Biochemist: What surface does the binder cover on this archaeal 16S rRNA aminocarboxypropyltransferase?

The target sequence is MELHVRYEGDDDPEKCTARKLARFGLAELHRSTPATPPGIVLNPFAERALSPADADAERLIALDCSWETAQEEAFDLDGPQRSLPFLVAGNPVNYGTPFQLNTVEAFAGALWILGESAQAEEILSKFRWGETFLDLNAEPLRRYADCADSAEVLDVQDDYLVD

The starting binder is NIEEQLRILAAKARSPEQLEKFLEKYYKEKVKEYFKKHPDELKKLMKKYRNNPKLRRALEIVERIIRR

Modelled complex:
Amino acid sequence: MELHVRYEGDDDPEKCTARKLARFGLAELHRSTPATPPGIVLNPFAERALSPADADAERLIALDCSWETAQEEAFDLDGPQRSLPFLVAGNPVNYGTPFQLNTVEAFAGALWILGESAQAEEILSKFRWGETFLDLNAEPLRRYADCADSAEVLDVQDDYLVD
Amino acid sequence: NIEEQLRILAAKARSPEQLEKFLEKYYKEKVKEYFKKHPDELKKLMKKYRNNPKLRRALEIVERIIRR
Repeated sequence: MELHVRYEGDDDPEKCTARKLARFGLAELHRSTPATPPGIVLNPFAERALSPADADAERLIALDCSWETAQEEAFDLDGPQRSLPFLVAGNPVNYGTPFQLNTVEAFAGALWILGESAQAEEILSKFRWGETFLDLNAEPLRRYADCADSAEVLDVQDDYLVD
Repeated sequence: NIEEQLRILAAKARSPEQLEKFLEKYYKEKVKEYFKKHPDELKKLMKKYRNNPKLRRALEIVERIIRR
């Protein structure tokens, strides 16, 4: 699956996971919306959750920019808008915090739900905390990957939001 | 950014009770620590989102967590 990032270019290179993926040829960075190809847009505010029903997609698009820019740009990016269900960050900045995934964690979670677990492991292998992300989310990722559609993913998510 | 984190949580929660349990379970120490370092920020956010019921409720829950 092709991985694409719409980014501002304002981040510290040592902290920007999207730039690290691009250096390894695992993702492509874009500085403008018109240059970004169509695909599934990972938007944390989207009502429809990503699910295995999206598995025929060719591309995943992540936003790596300020929240203000993300609100304006996310609705202009070409493709279906999807949010990730409940997943816990493994990265040291947001460790243990639900929904606060960095770009590579968002891609890895999405790839896993779409049946691309080998690619998810490959991109995470470039980060010391990558295995931690999979370990923390092993159960929910397995359950989401077995869902048929967004409604089932949201039903599974409810088990983690209630308790 | 704590503001954006709270906006996402408010959008994901299905009820005020679920939002409170979620903030208590996963965000309690983070919000206490953040707003201890930024004591006037909570009031600014409550004013900013006074017309947003979900975010107003989230911030009211945060206020209770901080006061304990």

Structural biologist: Its first two helices lie across a largely loop-built surface, including the target's Pro44, Phe45, Phe86, Pro98, Phe99 and Leu161, with helical Trp67 alongside. All structures and binding effects here are computed, not measured, and may be mistaken.

Biochemist: What does Q18L/Y27S do in the binder's second helix?

Structural biologist: This mutant is a poorer predicted binder. Gln18 rests against the target's Leu161, while Tyr27 covers the target's Thr97 and Pro98 and hydrogen-bonds to its Pro98 backbone and Gln100. Serine probably cannot reach as far, but the mutant has no reliable placement, and neither substitution is isolated.

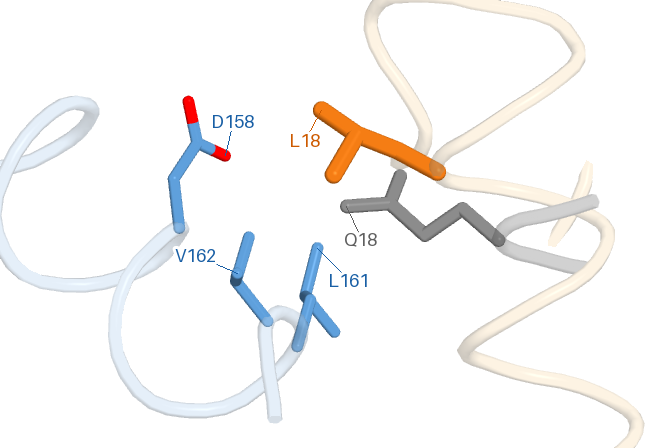
Q18L near the target's Asp158, Leu161 and Val162, with the old side chain gray, the new orange and target residues blue. Throughout, dashed lines are the polar contacts of just the one model drawn; the text goes by what most predictions agree on, which may be fewer bonds.

Biochemist: And F22K/K25L, in the same helix?

Structural biologist: It comes out far behind in the prediction. Phe22 lies against the target's Phe86, Pro98, Phe99 and Leu161, and Lys25 grazes its Asp163. A charge may suit that greasy patch badly, though the mutant's position is uncertain and either substitution could contribute.

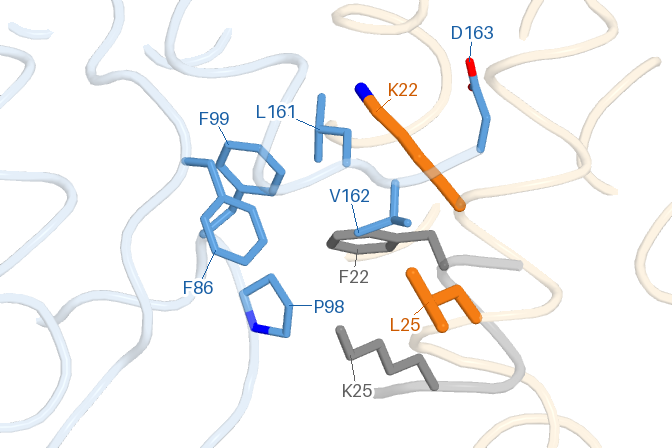
F22K/K25L with the target's Phe86, Pro98, Phe99, Leu161 and Asp163.

Biochemist: What about Q5G/I8M, in the first helix?

Structural biologist: The pair gives a poorer predicted binder. Gln5 meets the target's Gln100, and Ile8 its Pro44 and Phe45. Glycine removes a side chain and tends to loosen helices, while methionine is more flexible than isoleucine. Without a dependable model of the complex, these remain possible explanations.

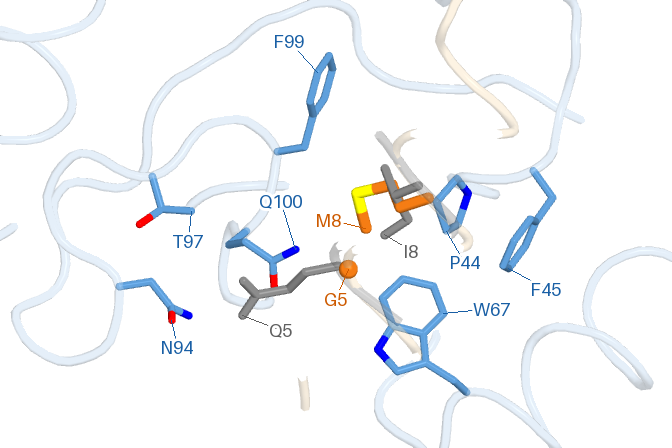
Q5G/I8M with the target's Pro44, Phe45 and Gln100.

Biochemist: How does F22V fare?

Structural biologist: It is a much better predicted binder and becomes the parent sequence. Val22 keeps the target's Leu161 but gives up its Phe86, Pro98 and Phe99, while the binder's Lys21 gains contact with the target's Val162. I infer that a compact hydrophobic side chain lets the helix settle more comfortably.

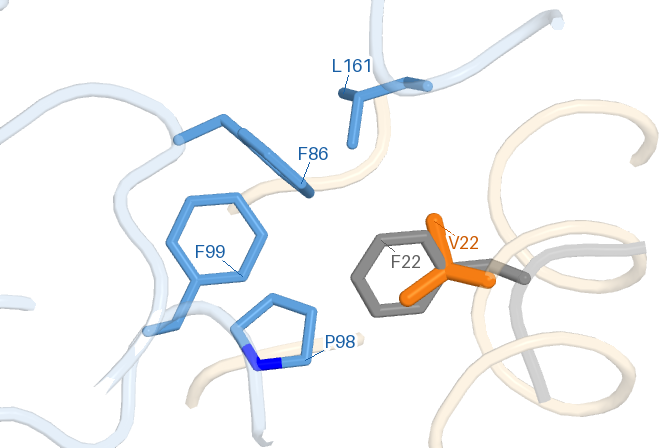
F22V with the target's Phe86, Pro98, Phe99 and Leu161.

Biochemist: Then V22M?

Structural biologist: Methionine comes out behind valine in the prediction, although both touch the target's Leu161. The binder's Lys25 gains the target's Asp163 and its Tyr26 hydrogen-bonds to the target's Tyr160 backbone, but Lys21 loses the Val162 contact. Again, a short side chain seems preferable, and Val22 stays.

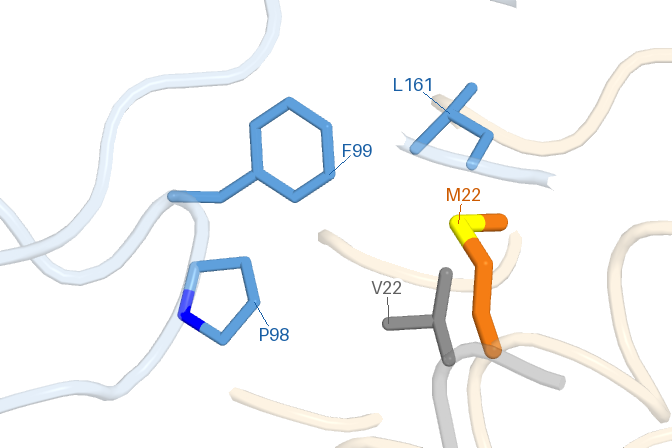
V22M with the target's Pro98, Phe99 and Leu161.

Biochemist: What happens with A11H/K12H, in the first helix?

Structural biologist: This better predicted binder becomes the parent sequence. His11 retains alanine's contact with the target's Phe45 and adds hydrogen bonds to the backbone of Phe45 and Ala46. Position 12 stays against the target's Phe99, trading lysine's bonds to Ser83 and the Leu84 backbone for one to the Pro44 backbone. Histidine offers both a flat ring and polar nitrogens, which plausibly suits this loop, but I cannot divide the credit.

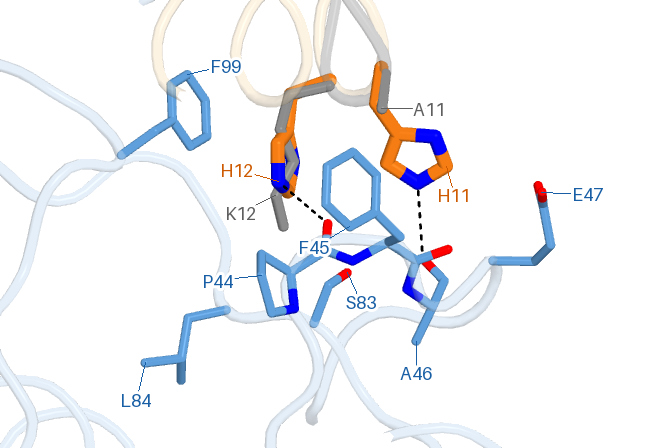
A11H/K12H with the target's Pro44, Phe45, Ala46, Ser83, Leu84 and Phe99.

Biochemist: And H12F?

Structural biologist: The prediction puts it far behind. Phenylalanine still meets the target's Phe99 but cannot hydrogen-bond to its Pro44 backbone. The binder's His11 also loses its bond to the target's Ala46, and the binder's Arg14 loses contacts with Leu154 and Asp158 on the target. Position 12 appears to need polarity as well as a ring.

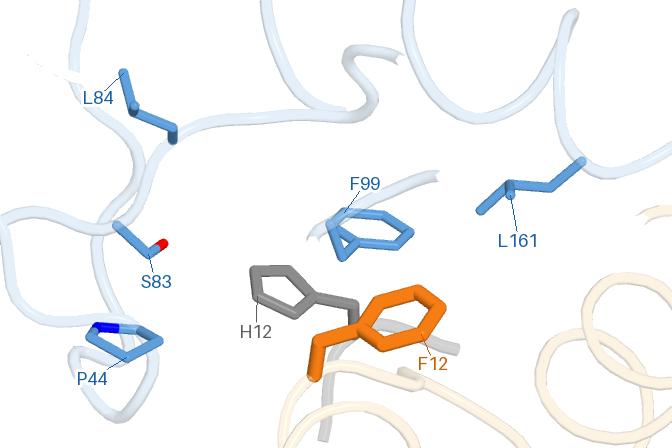
H12F with the target's Pro44 and Phe99.

Biochemist: What does K30L do in the second helix?

Structural biologist: Predicted binding is about the same, so Lys30 stays. Its hydrogen bond to the target's Thr97 gives way to a glancing leucine contact, and the binder's His12 switches backbone partners from the target's Pro44 to Leu84. The lysine bond seems dispensable here.

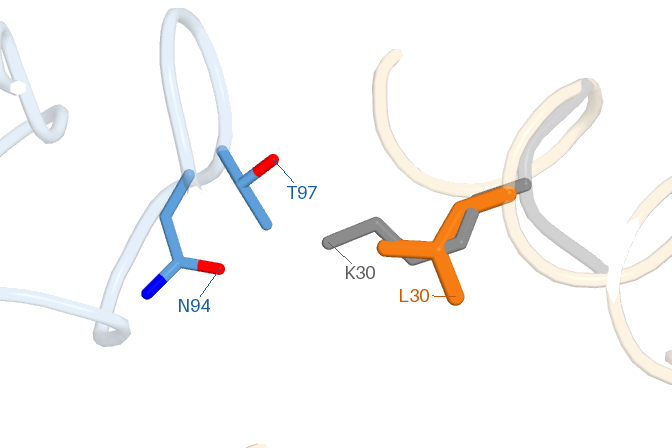
K30L with the target's Asn94 and Thr97.

Biochemist: How about E4F, in the first helix?

Structural biologist: It comes out level in the prediction and is not kept. Glu4 already leans on the target's Trp67; phenylalanine also reaches its Phe45. That extra aromatic contact brings no evident benefit.

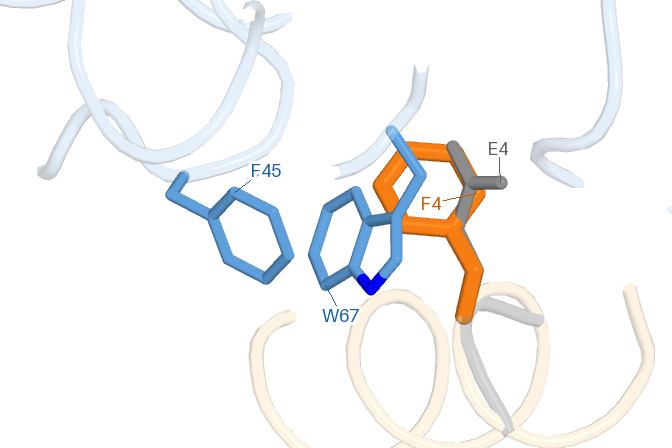
E4F with the target's Phe45 and Trp67.

Biochemist: And K21Y, in the second helix?

Structural biologist: This mutant comes out ahead in the prediction and becomes the parent sequence. Lys21 only brushes the target's Leu161 and Val162, whereas tyrosine lies along Leu161, Val162 and Asp163 and hydrogen-bonds to the Val162 backbone. A broad ring with a polar tip probably suits this tail. The binder's Gln5 also gains a backbone hydrogen bond to the target's Gln100, and its Lys30 bonds to the target's Asn94.

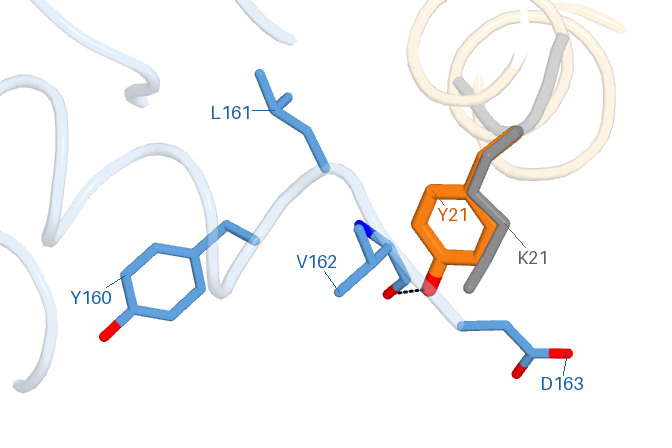
K21Y with the target's Leu161, Val162 and Asp163.

Biochemist: What follows from Q5Y/F35L?

Structural biologist: Together they make a poorer predicted binder. Tyr5 keeps glutamine's hydrogen bond to the target's Asn94 and its contact with Gln100, but the backbone bond to Gln100 disappears, as does the bond from the binder's Lys30 to Asn94. Position 35, in the second helix, has no lasting target contact either way, yet could affect the binder's fold, so the cause is unresolved.

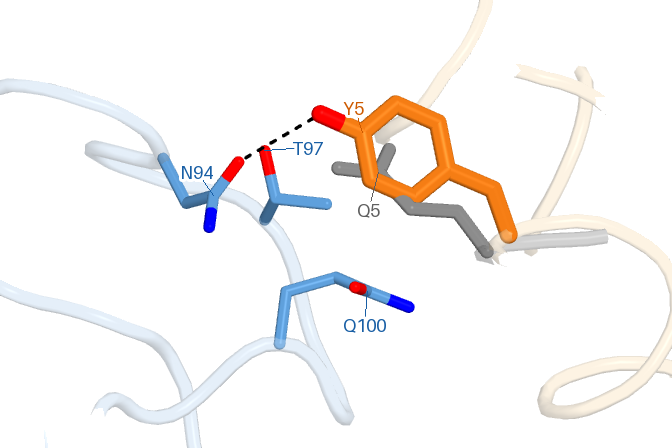
Q5Y with the target's Asn94, Thr97 and Gln100.

Biochemist: What about I8W?

Structural biologist: Tryptophan makes a much poorer predicted binder. It extends isoleucine's contacts with the target's Pro44 and Phe45 to Phe99 and Gln100. However, the binder's Gln5 loses its hydrogen bonds to the target's Asn94 and Gln100, and its Arg7 loses one to the target's Gln71. The bulky ring may wedge the first helix out of position.

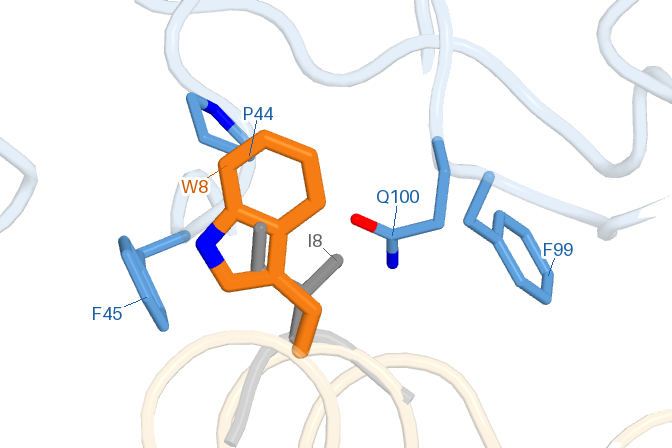
I8W with the target's Pro44, Phe45, Phe99 and Gln100.

Biochemist: And E29P, in the second helix?

Structural biologist: The prediction is essentially unchanged, and Glu29 remains. Neither residue makes sustained contact with the target. Proline often disrupts helices, and the contacts do not explain why it is tolerated here.

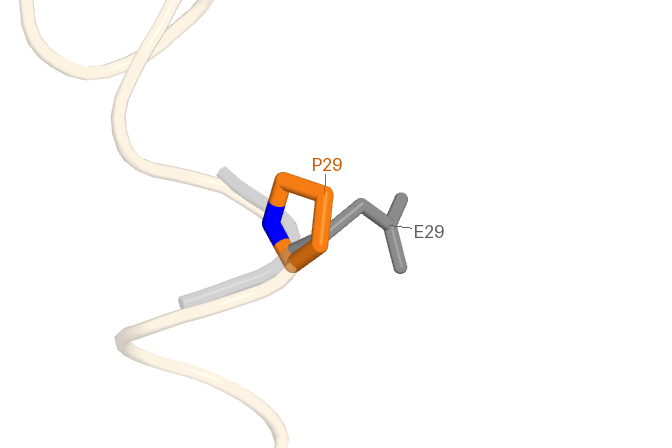
E29P, with no target residue close enough to draw.

Biochemist: What does E4F/L55M give?

Structural biologist: It ties with the parent sequence in the prediction and is set aside. Phe4 again adds the target's Phe45 to its Trp67 contact, while position 55, in the fourth helix, engages the target with neither side chain. The binder's Arg7 loses the target's Trp67 and its Lys30 loses the target's Asn94, with little net effect.

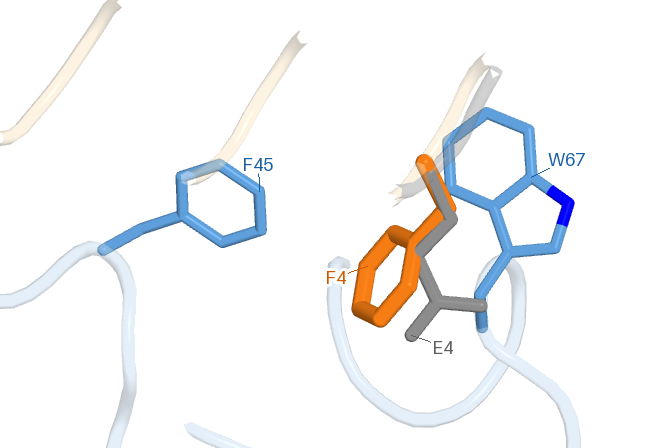
E4F with the target's Phe45 and Trp67.

Biochemist: How does N1G fare, at the binder's tip?

Structural biologist: There is no clear predicted difference, so Asn1 stays. Its faint contact with the target's Trp67 vanishes, along with the bond between the binder's Lys30 and the target's Asn94. Neither appears essential.

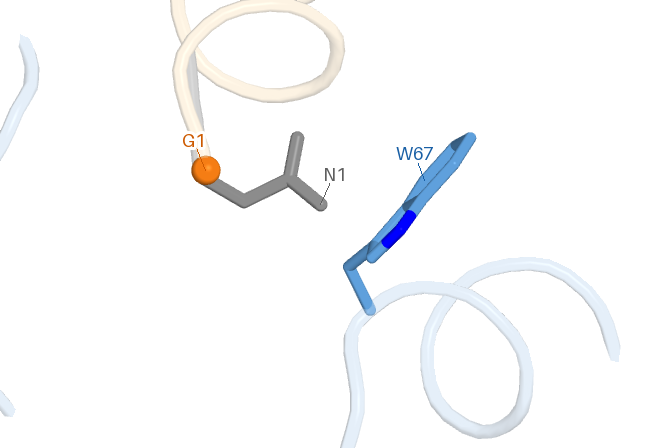
N1G with the target's Trp67.

Biochemist: And R7K, in the first helix?

Structural biologist: Lysine comes out about even in the prediction and is not adopted. It lies against the target's Phe45 and Trp67 as arginine does, but lacks the hydrogen bond to Gln71. The long side chain's contact with the rings may matter more than that bond.

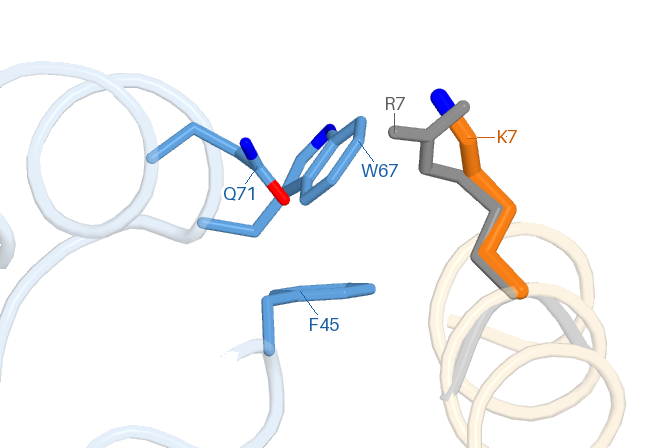
R7K with the target's Phe45, Trp67 and Gln71.

Biochemist: Which design is best overall?

Structural biologist: The one carrying A11H/K12H/K21Y/F22V, a much better predicted binder than the start, with a confidently modelled interface.

Its sequence is NIEEQLRILAHHARSPEQLEYVLEKYYKEKVKEYFKKHPDELKKLMKKYRNNPKLRRALEIVERIIRR

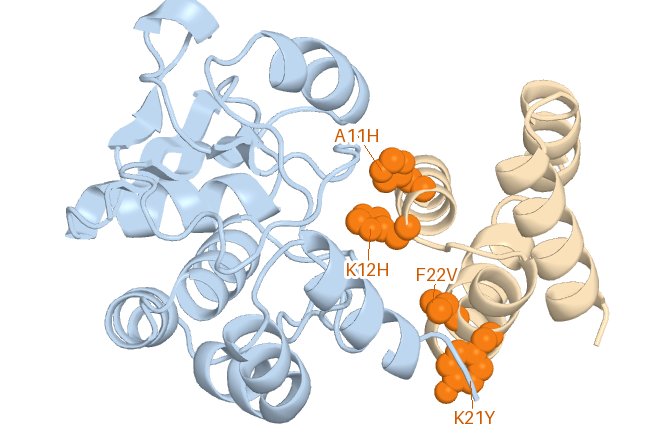
The final complex, with the target pale blue, the binder pale orange and side chains differing from the start as orange spheres.

Biochemist: So what does this target want from a binder?

Structural biologist: In the first helix, the predictions favor a modest hydrophobic residue like Ile8 against the target's Pro44 and Phe45, and histidines at 11 and 12 that hydrogen-bond to that loop's backbone. In the second, they favor compact Val22 beside the target's Leu161 and Tyr21 along its tail.

The modelled interface also uses the binder's Gln5, Tyr26 and Tyr27 around the target's loop from Asn94 to Gln100, and a salt bridge from the binder's Arg14 to the target's Asp158, though none is tested alone. Binder positions 1, 4, 7, 29 and 30 tolerate the substitutions tried. The predictions argue against tryptophan at 8, phenylalanine at 12 and long or bulky residues at 22: touching more of this target does not necessarily improve the fit.